Designing a minibinder against nitrogen regulatory protein P-II

The target is P-II, a bacterial signalling protein that helps regulate nitrogen metabolism. Its site centres on a strand running from glycine and valines to a histidine and a lysine, flanked by loops and a helix rich in charged residues.

Target sequence: MDFRKITAIIQKDTLEKVEDQLRELGVPGVSVTHVKGYGHYANFFSKDWLVSHVRIEVFIGQERAEEVATAIMNAAHTGMDGDGIVAVLPVESVYQIQTLQKCVKDVCN

Starting binder, 73 residues: SEELVKEVIEQIKEASKKYGADLSVDVVGKTLYFSVEADTKKDVLDFIDEIFELTDPLDYEVEVDEFVRLNNQ

Folding the sequences together gives this model.
Amino acid sequence: MDFRKITAIIQKDTLEKVEDQLRELGVPGVSVTHVKGYGHYANFFSKDWLVSHVRIEVFIGQERAEEVATAIMNAAHTGMDGDGIVAVLPVESVYQIQTLQKCVKDVCN
Amino acid sequence: SEELVKEVIEQIKEASKKYGADLSVDVVGKTLYFSVEADTKKDVLDFIDEIFELTDPLDYEVEVDEFVRLNNQ
Repeated sequence: MDFRKITAIIQKDTLEKVEDQLRELGVPGVSVTHVKGYGHYANFFSKDWLVSHVRIEVFIGQERAEEVATAIMNAAHTGMDGDGIVAVLPVESVYQIQTLQKCVKDVCN
Repeated sequence: SEELVKEVIEQIKEASKKYGADLSVDVVGKTLYFSVEADTKKDVLDFIDEIFELTDPLDYEVEVDEFVRLNNQ
């Protein structure tokens, strides 16, 4: 599998630092969703968690996935409850809608 | 209550004007889904903060997607 999806739940206050790190690594953009409540990630957090969180999603080539996931983890780390999670998921296929082409190697990055 | 949720949603729609933001809203079960698009990251984040303040008294989960318009100059 040539691609991975990285999904992370991080504290809102660490978002800017994470975004700065991703920009430094040449990751051009990420999907950001602001959340109140635990949603489907509740089993990874304390029930007394009061800090606002954001969900980040990015698709990336397999060769860079661990580097990017590690950068997110390190930038979002505070050592306190509610730091969140970073998950790396396999992606069977990616297609670019604009070009109607299946992404391979360096075509879609 | 549904009446309170509708009133809060209308307040959020009105508030979008001060940020120059485009807003979409959907209600699915006990979750409010918002999408916010504005010209600057600051306007998006400030509006999202107000959305969370206005929805705080609701017993609903809230998700807000952030978008910043691209500058094509």

All structures here are computed, as is every verdict on whether a mutation helps, harms or preserves binding; nothing is measured.

The binder's third strand pairs with the target's strand around V32, H34 and K36, and its second helix lies alongside. Each candidate is made from, and compared with, the working design, meaning the best so far.

With E61M and D65S, the predicted interaction with the target suffers. Binder E61 had hydrogen-bonded to the backbone of target G39, which methionine's side chain cannot do, and D65 to target T33. No reliable pose emerges to show what replaces these bonds.

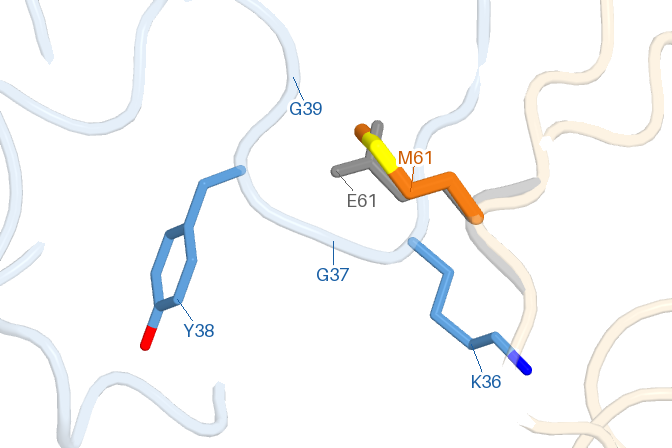
E61M overlaid on the earlier pose near target K36 to G39, with the old side chain gray, the new one orange and target residues blue. In every panel, a dashed line is a polar contact in that particular model; the text follows the consensus of the predictions, so the two can differ.

I48R with E66H leaves the binder's modelled hold much looser. Both original residues rested against target H34, and E66 also hydrogen-bonded to it. Arginine may be too long and polar for that spot, but the placement is uncertain and either mutation could be responsible.

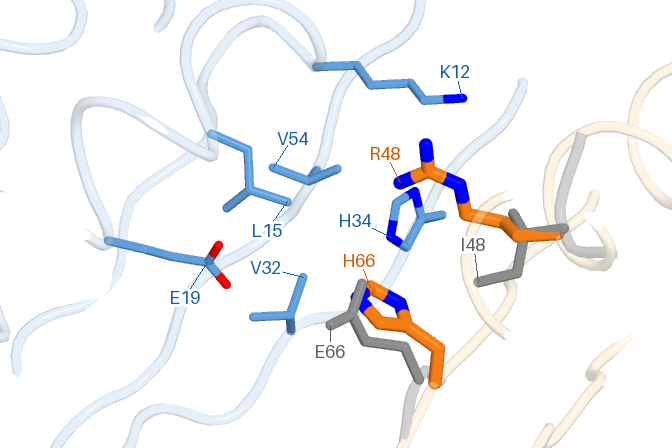
E66H and I48R overlaid on the earlier pose, with target K12, E19, V32 and H34.

In silico, K41R, D65S and E66Y together should raise affinity greatly. Arginine keeps the salt bridge to target E19, and serine the hydrogen bond to target T33. Tyrosine retains the contacts with target V32 and H34 while removing a negative charge close to E19, a plausible source of gain. Binder F67 also settles against target G29 and V30. This becomes the working design.

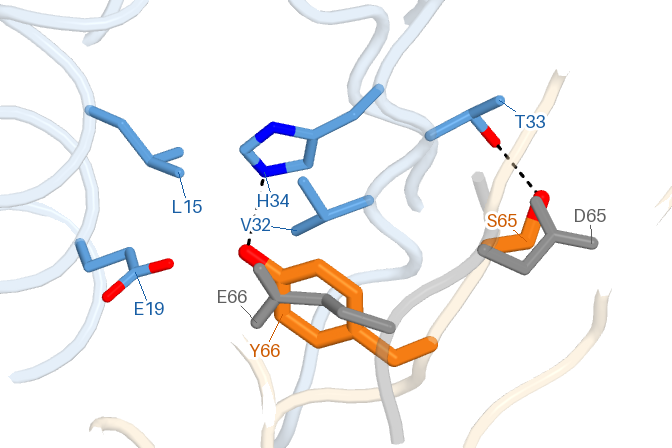
E66Y and D65S with target L15, E19, V32, T33 and H34.

The computed interaction suffers badly with V62I and V68I. Both isoleucines keep the valines' backbone pairing and packing, position 62 with target K36 and position 68 with target V30 and E19. Binder T55 loses its bond to K36 while F52 and D56 gain links to it, so the contacts do not readily explain the drop.

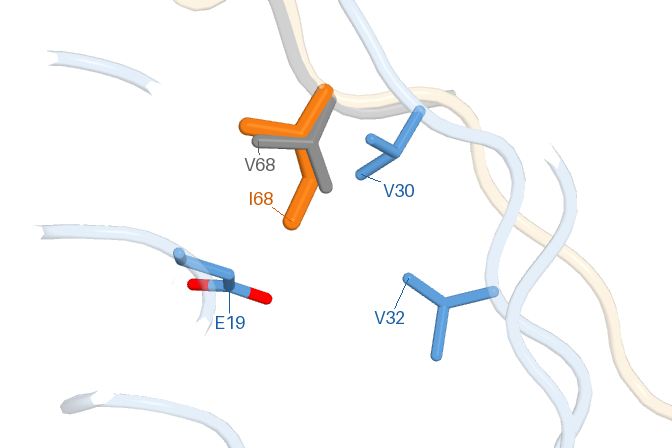
V68I beside target E19, V30 and V32.

D56E with Y60N makes the predicted grip much weaker. Both original residues only grazed target K36, and the candidate has no trustworthy pose. They may matter for the binder's own shape near the end of its second helix, though the contacts cannot say.

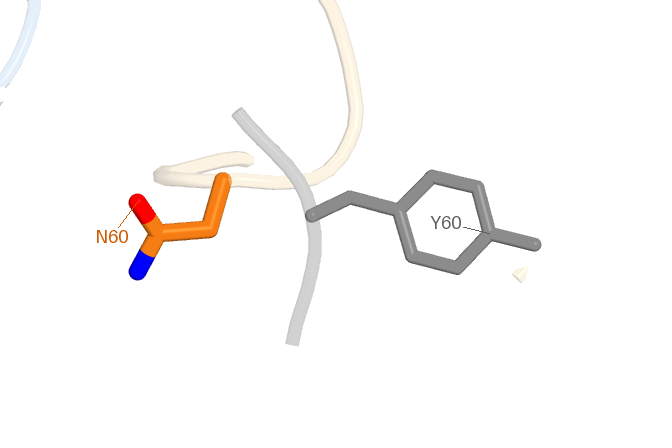
Y60N, with no target residue near enough to draw.

I48L, V62I and Y66F are expected to lower affinity sharply. Phenylalanine lacks the hydroxyl that tyrosine can offer target H34, while the other mutations reshape the packing against target H34 and K36. With no dependable pose, the loss cannot be assigned to any one of them.

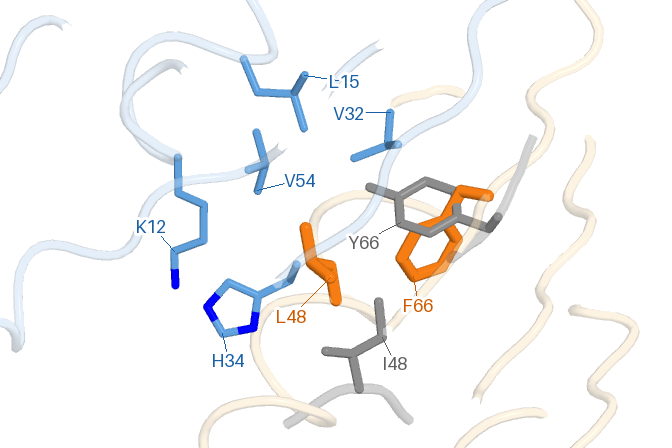
Y66F and I48L with target K12, L15, V32 and H34.

The candidate with V62E and F67N interacts far less well in the model. Binder V62 had packed on target K36, and F67 across target G29, V30 and S31. The new contacts are unresolved, but both replacements are polar and less suited to strands, which probably outweighs any attraction between glutamate and the lysine.

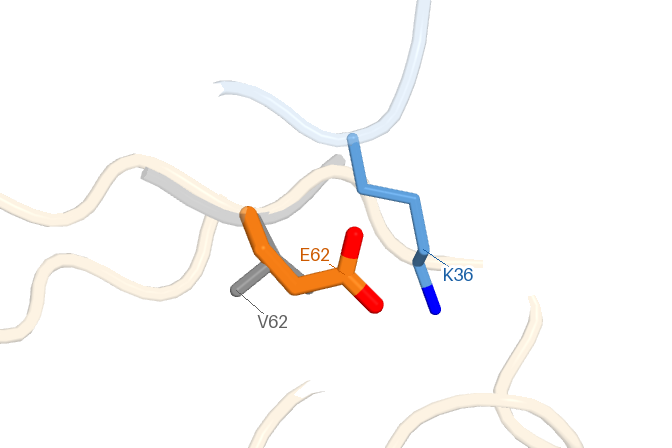
V62E overlaid on the earlier pose beside target K36.

R41K, E61L and Y66E loosen the computed hold greatly, leaving no convincing pose. Two of them restore starting residues, including the glutamate that sat near target E19. The other puts leucine where binder E61 lightly touched target K36 and G39.

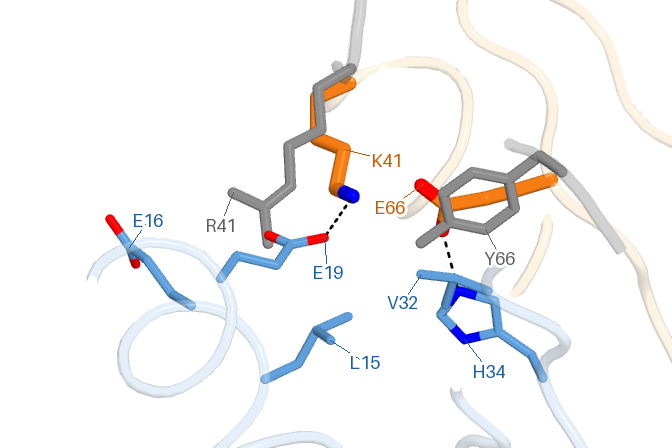
Y66E and R41K with target L15, E16, E19, V32 and H34.

In silico, E61M alone should lower affinity steeply. The glutamate makes only glancing contact with target K36 and G39 in the working design, yet with methionine the binder cannot be placed reliably. Its charge or hydrogen-bonding ability seems to matter more than those contacts suggest.

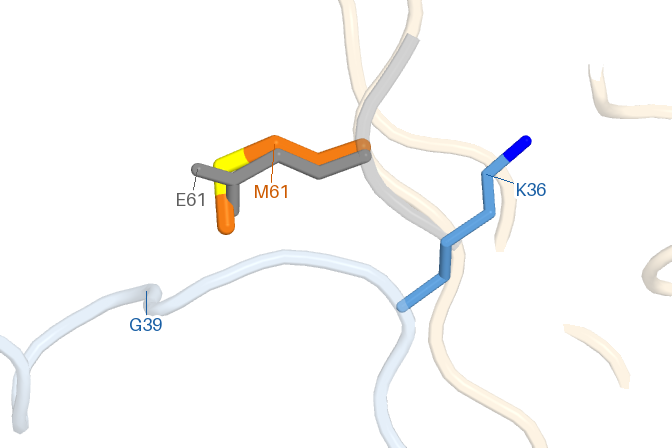
E61M overlaid on the earlier pose near target K36 and G39.

With E61S and L70E, the predicted interaction suffers heavily and no clear pose forms. Binder L70 had nestled among target E19, L22, R23, V27, P28 and G29, a partly hydrophobic patch where a charge is likely unwelcome. Losing E61 could also account for the result.

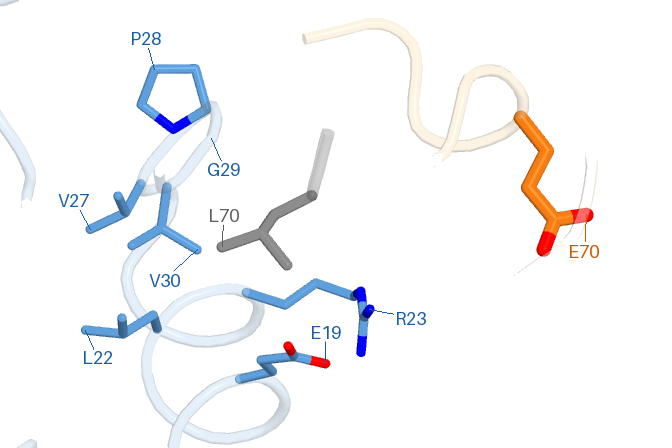
L70E overlaid on the earlier pose among target E19, L22, R23 and V27 to V30.

I48V with R69N leaves the modelled hold tighter. The smaller valine still packs on target H34, and asparagine, like the arginine before it, only brushes target P28. Binder D56 gains a backbone hydrogen bond to target K36. These small shifts do not reveal which mutation helps, and both carry forward into the working design.

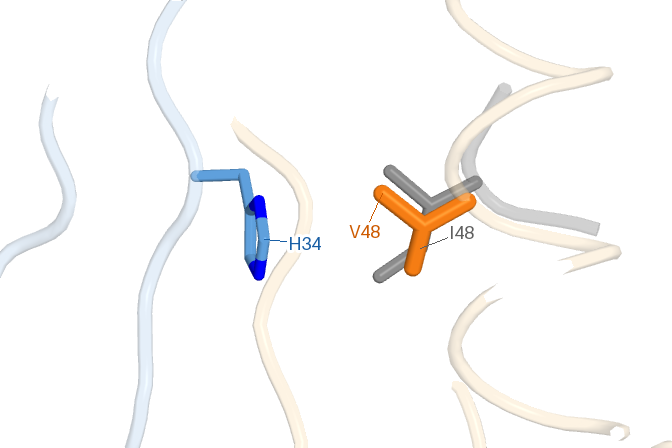
I48V against target H34.

F52M and Y66K should, by computation, reduce affinity greatly. Binder F52 had covered target H34, V35 and K36, while Y66 lay against target V32 and H34. No firm pose remains, perhaps because flexible chains replace the flat rings around the histidine.

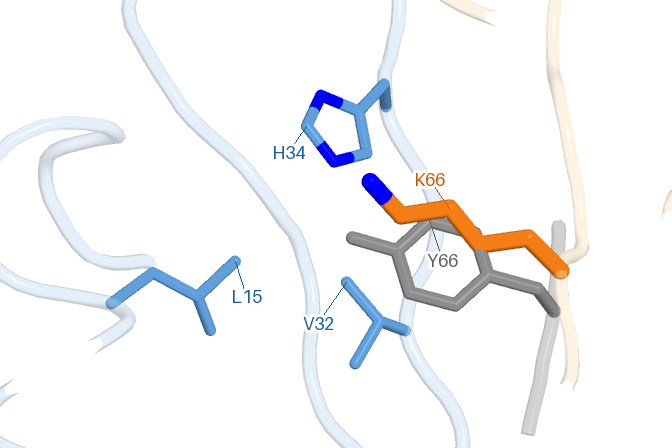
Y66K overlaid on the earlier pose with target L15, V32 and H34.

The predicted interaction is essentially unaffected by D26E and V44T. Neither position touches the target steadily, before or after. Binder R41 picks up a salt bridge to target E16 without evident benefit, and the working design stays as it is.

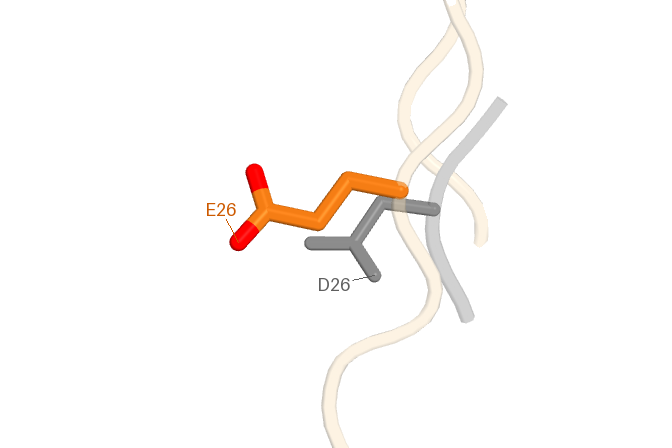
D26E, with no target residue within drawing range.

E61Y, V62F and N69M leave the computed hold far looser. Tyrosine now packs on target G37 and Y38, phenylalanine keeps the valine's contacts with target K36, and methionine hardly reaches target P28 and G29. However, binder T55 and D56 lose their backbone bonds to K36, so the added bulk may disturb this end of the interface.

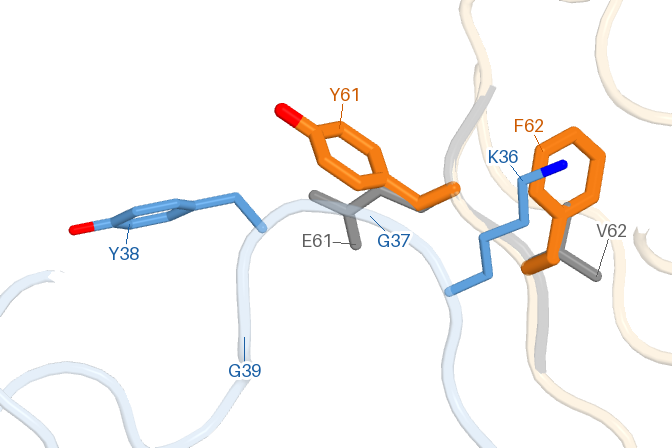
E61Y and V62F with target K36, G37, Y38 and G39.

In silico, S65D with Y66E should lower affinity. These starting residues still hydrogen-bond to target T33 and H34, but binder T55 and D56 let go of target K36. Since R41 is retained, the serine and tyrosine appear valuable as a pair, possibly because they keep negative charge away from the target's acidic helix.

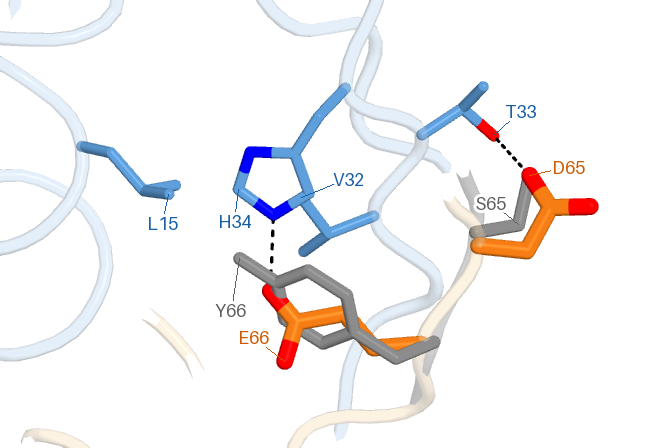
Y66E and S65D with target L15, V32, T33 and H34.

The modelled interaction benefits from K13R. This position on the binder's first helix has no steady target contact with either residue, so the effect is presumably indirect. Bonds to target K36 rearrange: binder F52 gains a backbone bond, T55 changes how it bonds, and D56 loses its backbone bond. Binder R41 also nears the like-charged target R23. None of this clearly explains the gain, but the mutation is kept.

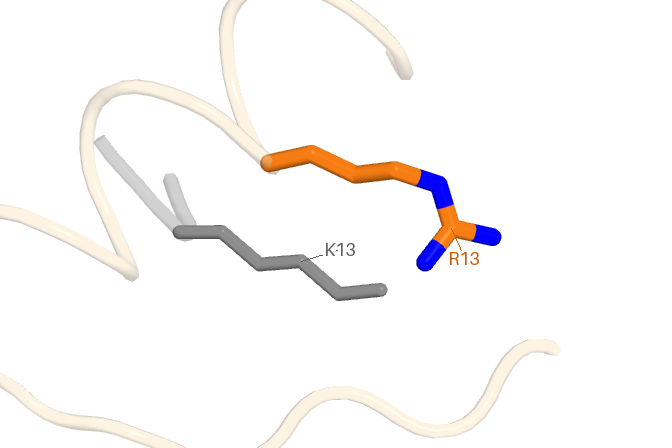
K13R, with no target residue close enough to show.

This candidate is the best overall, carrying K13R, K41R, I48V, D65S, E66Y and R69N. It has a confidently modelled interface and is predicted to bind far better than the start.

Final binder: SEELVKEVIEQIREASKKYGADLSVDVVGKTLYFSVEADTRKDVLDFVDEIFELTDPLDYEVEVSYFVNLNNQ

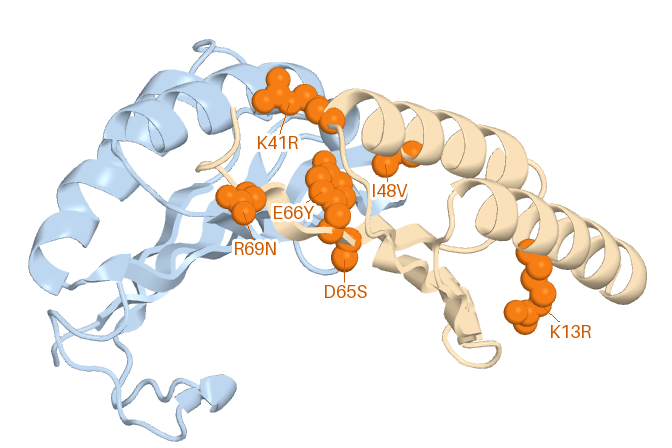
The whole final complex, with the target pale blue, the binder pale orange and side chains that differ from the start as orange spheres.

The predictions favor a binder strand that pairs through the backbones of positions 62, 64, 66 and 68 with target K36, H34, V32 and V30. Along it, they favor valines at 62 and 68, a small polar serine at 65 facing target T33, and tyrosine at 66 against target H34. Hydrophobic F67 and L70 cover the stretch around target P28 to V30, while V48 and aromatic F52 pack on H34 from the binder's helix. Charges complement the target at the edges: binder R41 meets E19 and D20, D49 meets K12, D56 meets K36, and E63 meets R55.

The predictions also favor keeping glutamate at binder position 61, by the target's G37 to G39 loop, since every candidate replacing it scores worse. They argue against larger residues at 62, an acidic pair at 65 and 66, and polar replacements for F67 or L70, although each of these is tested only as part of a combination.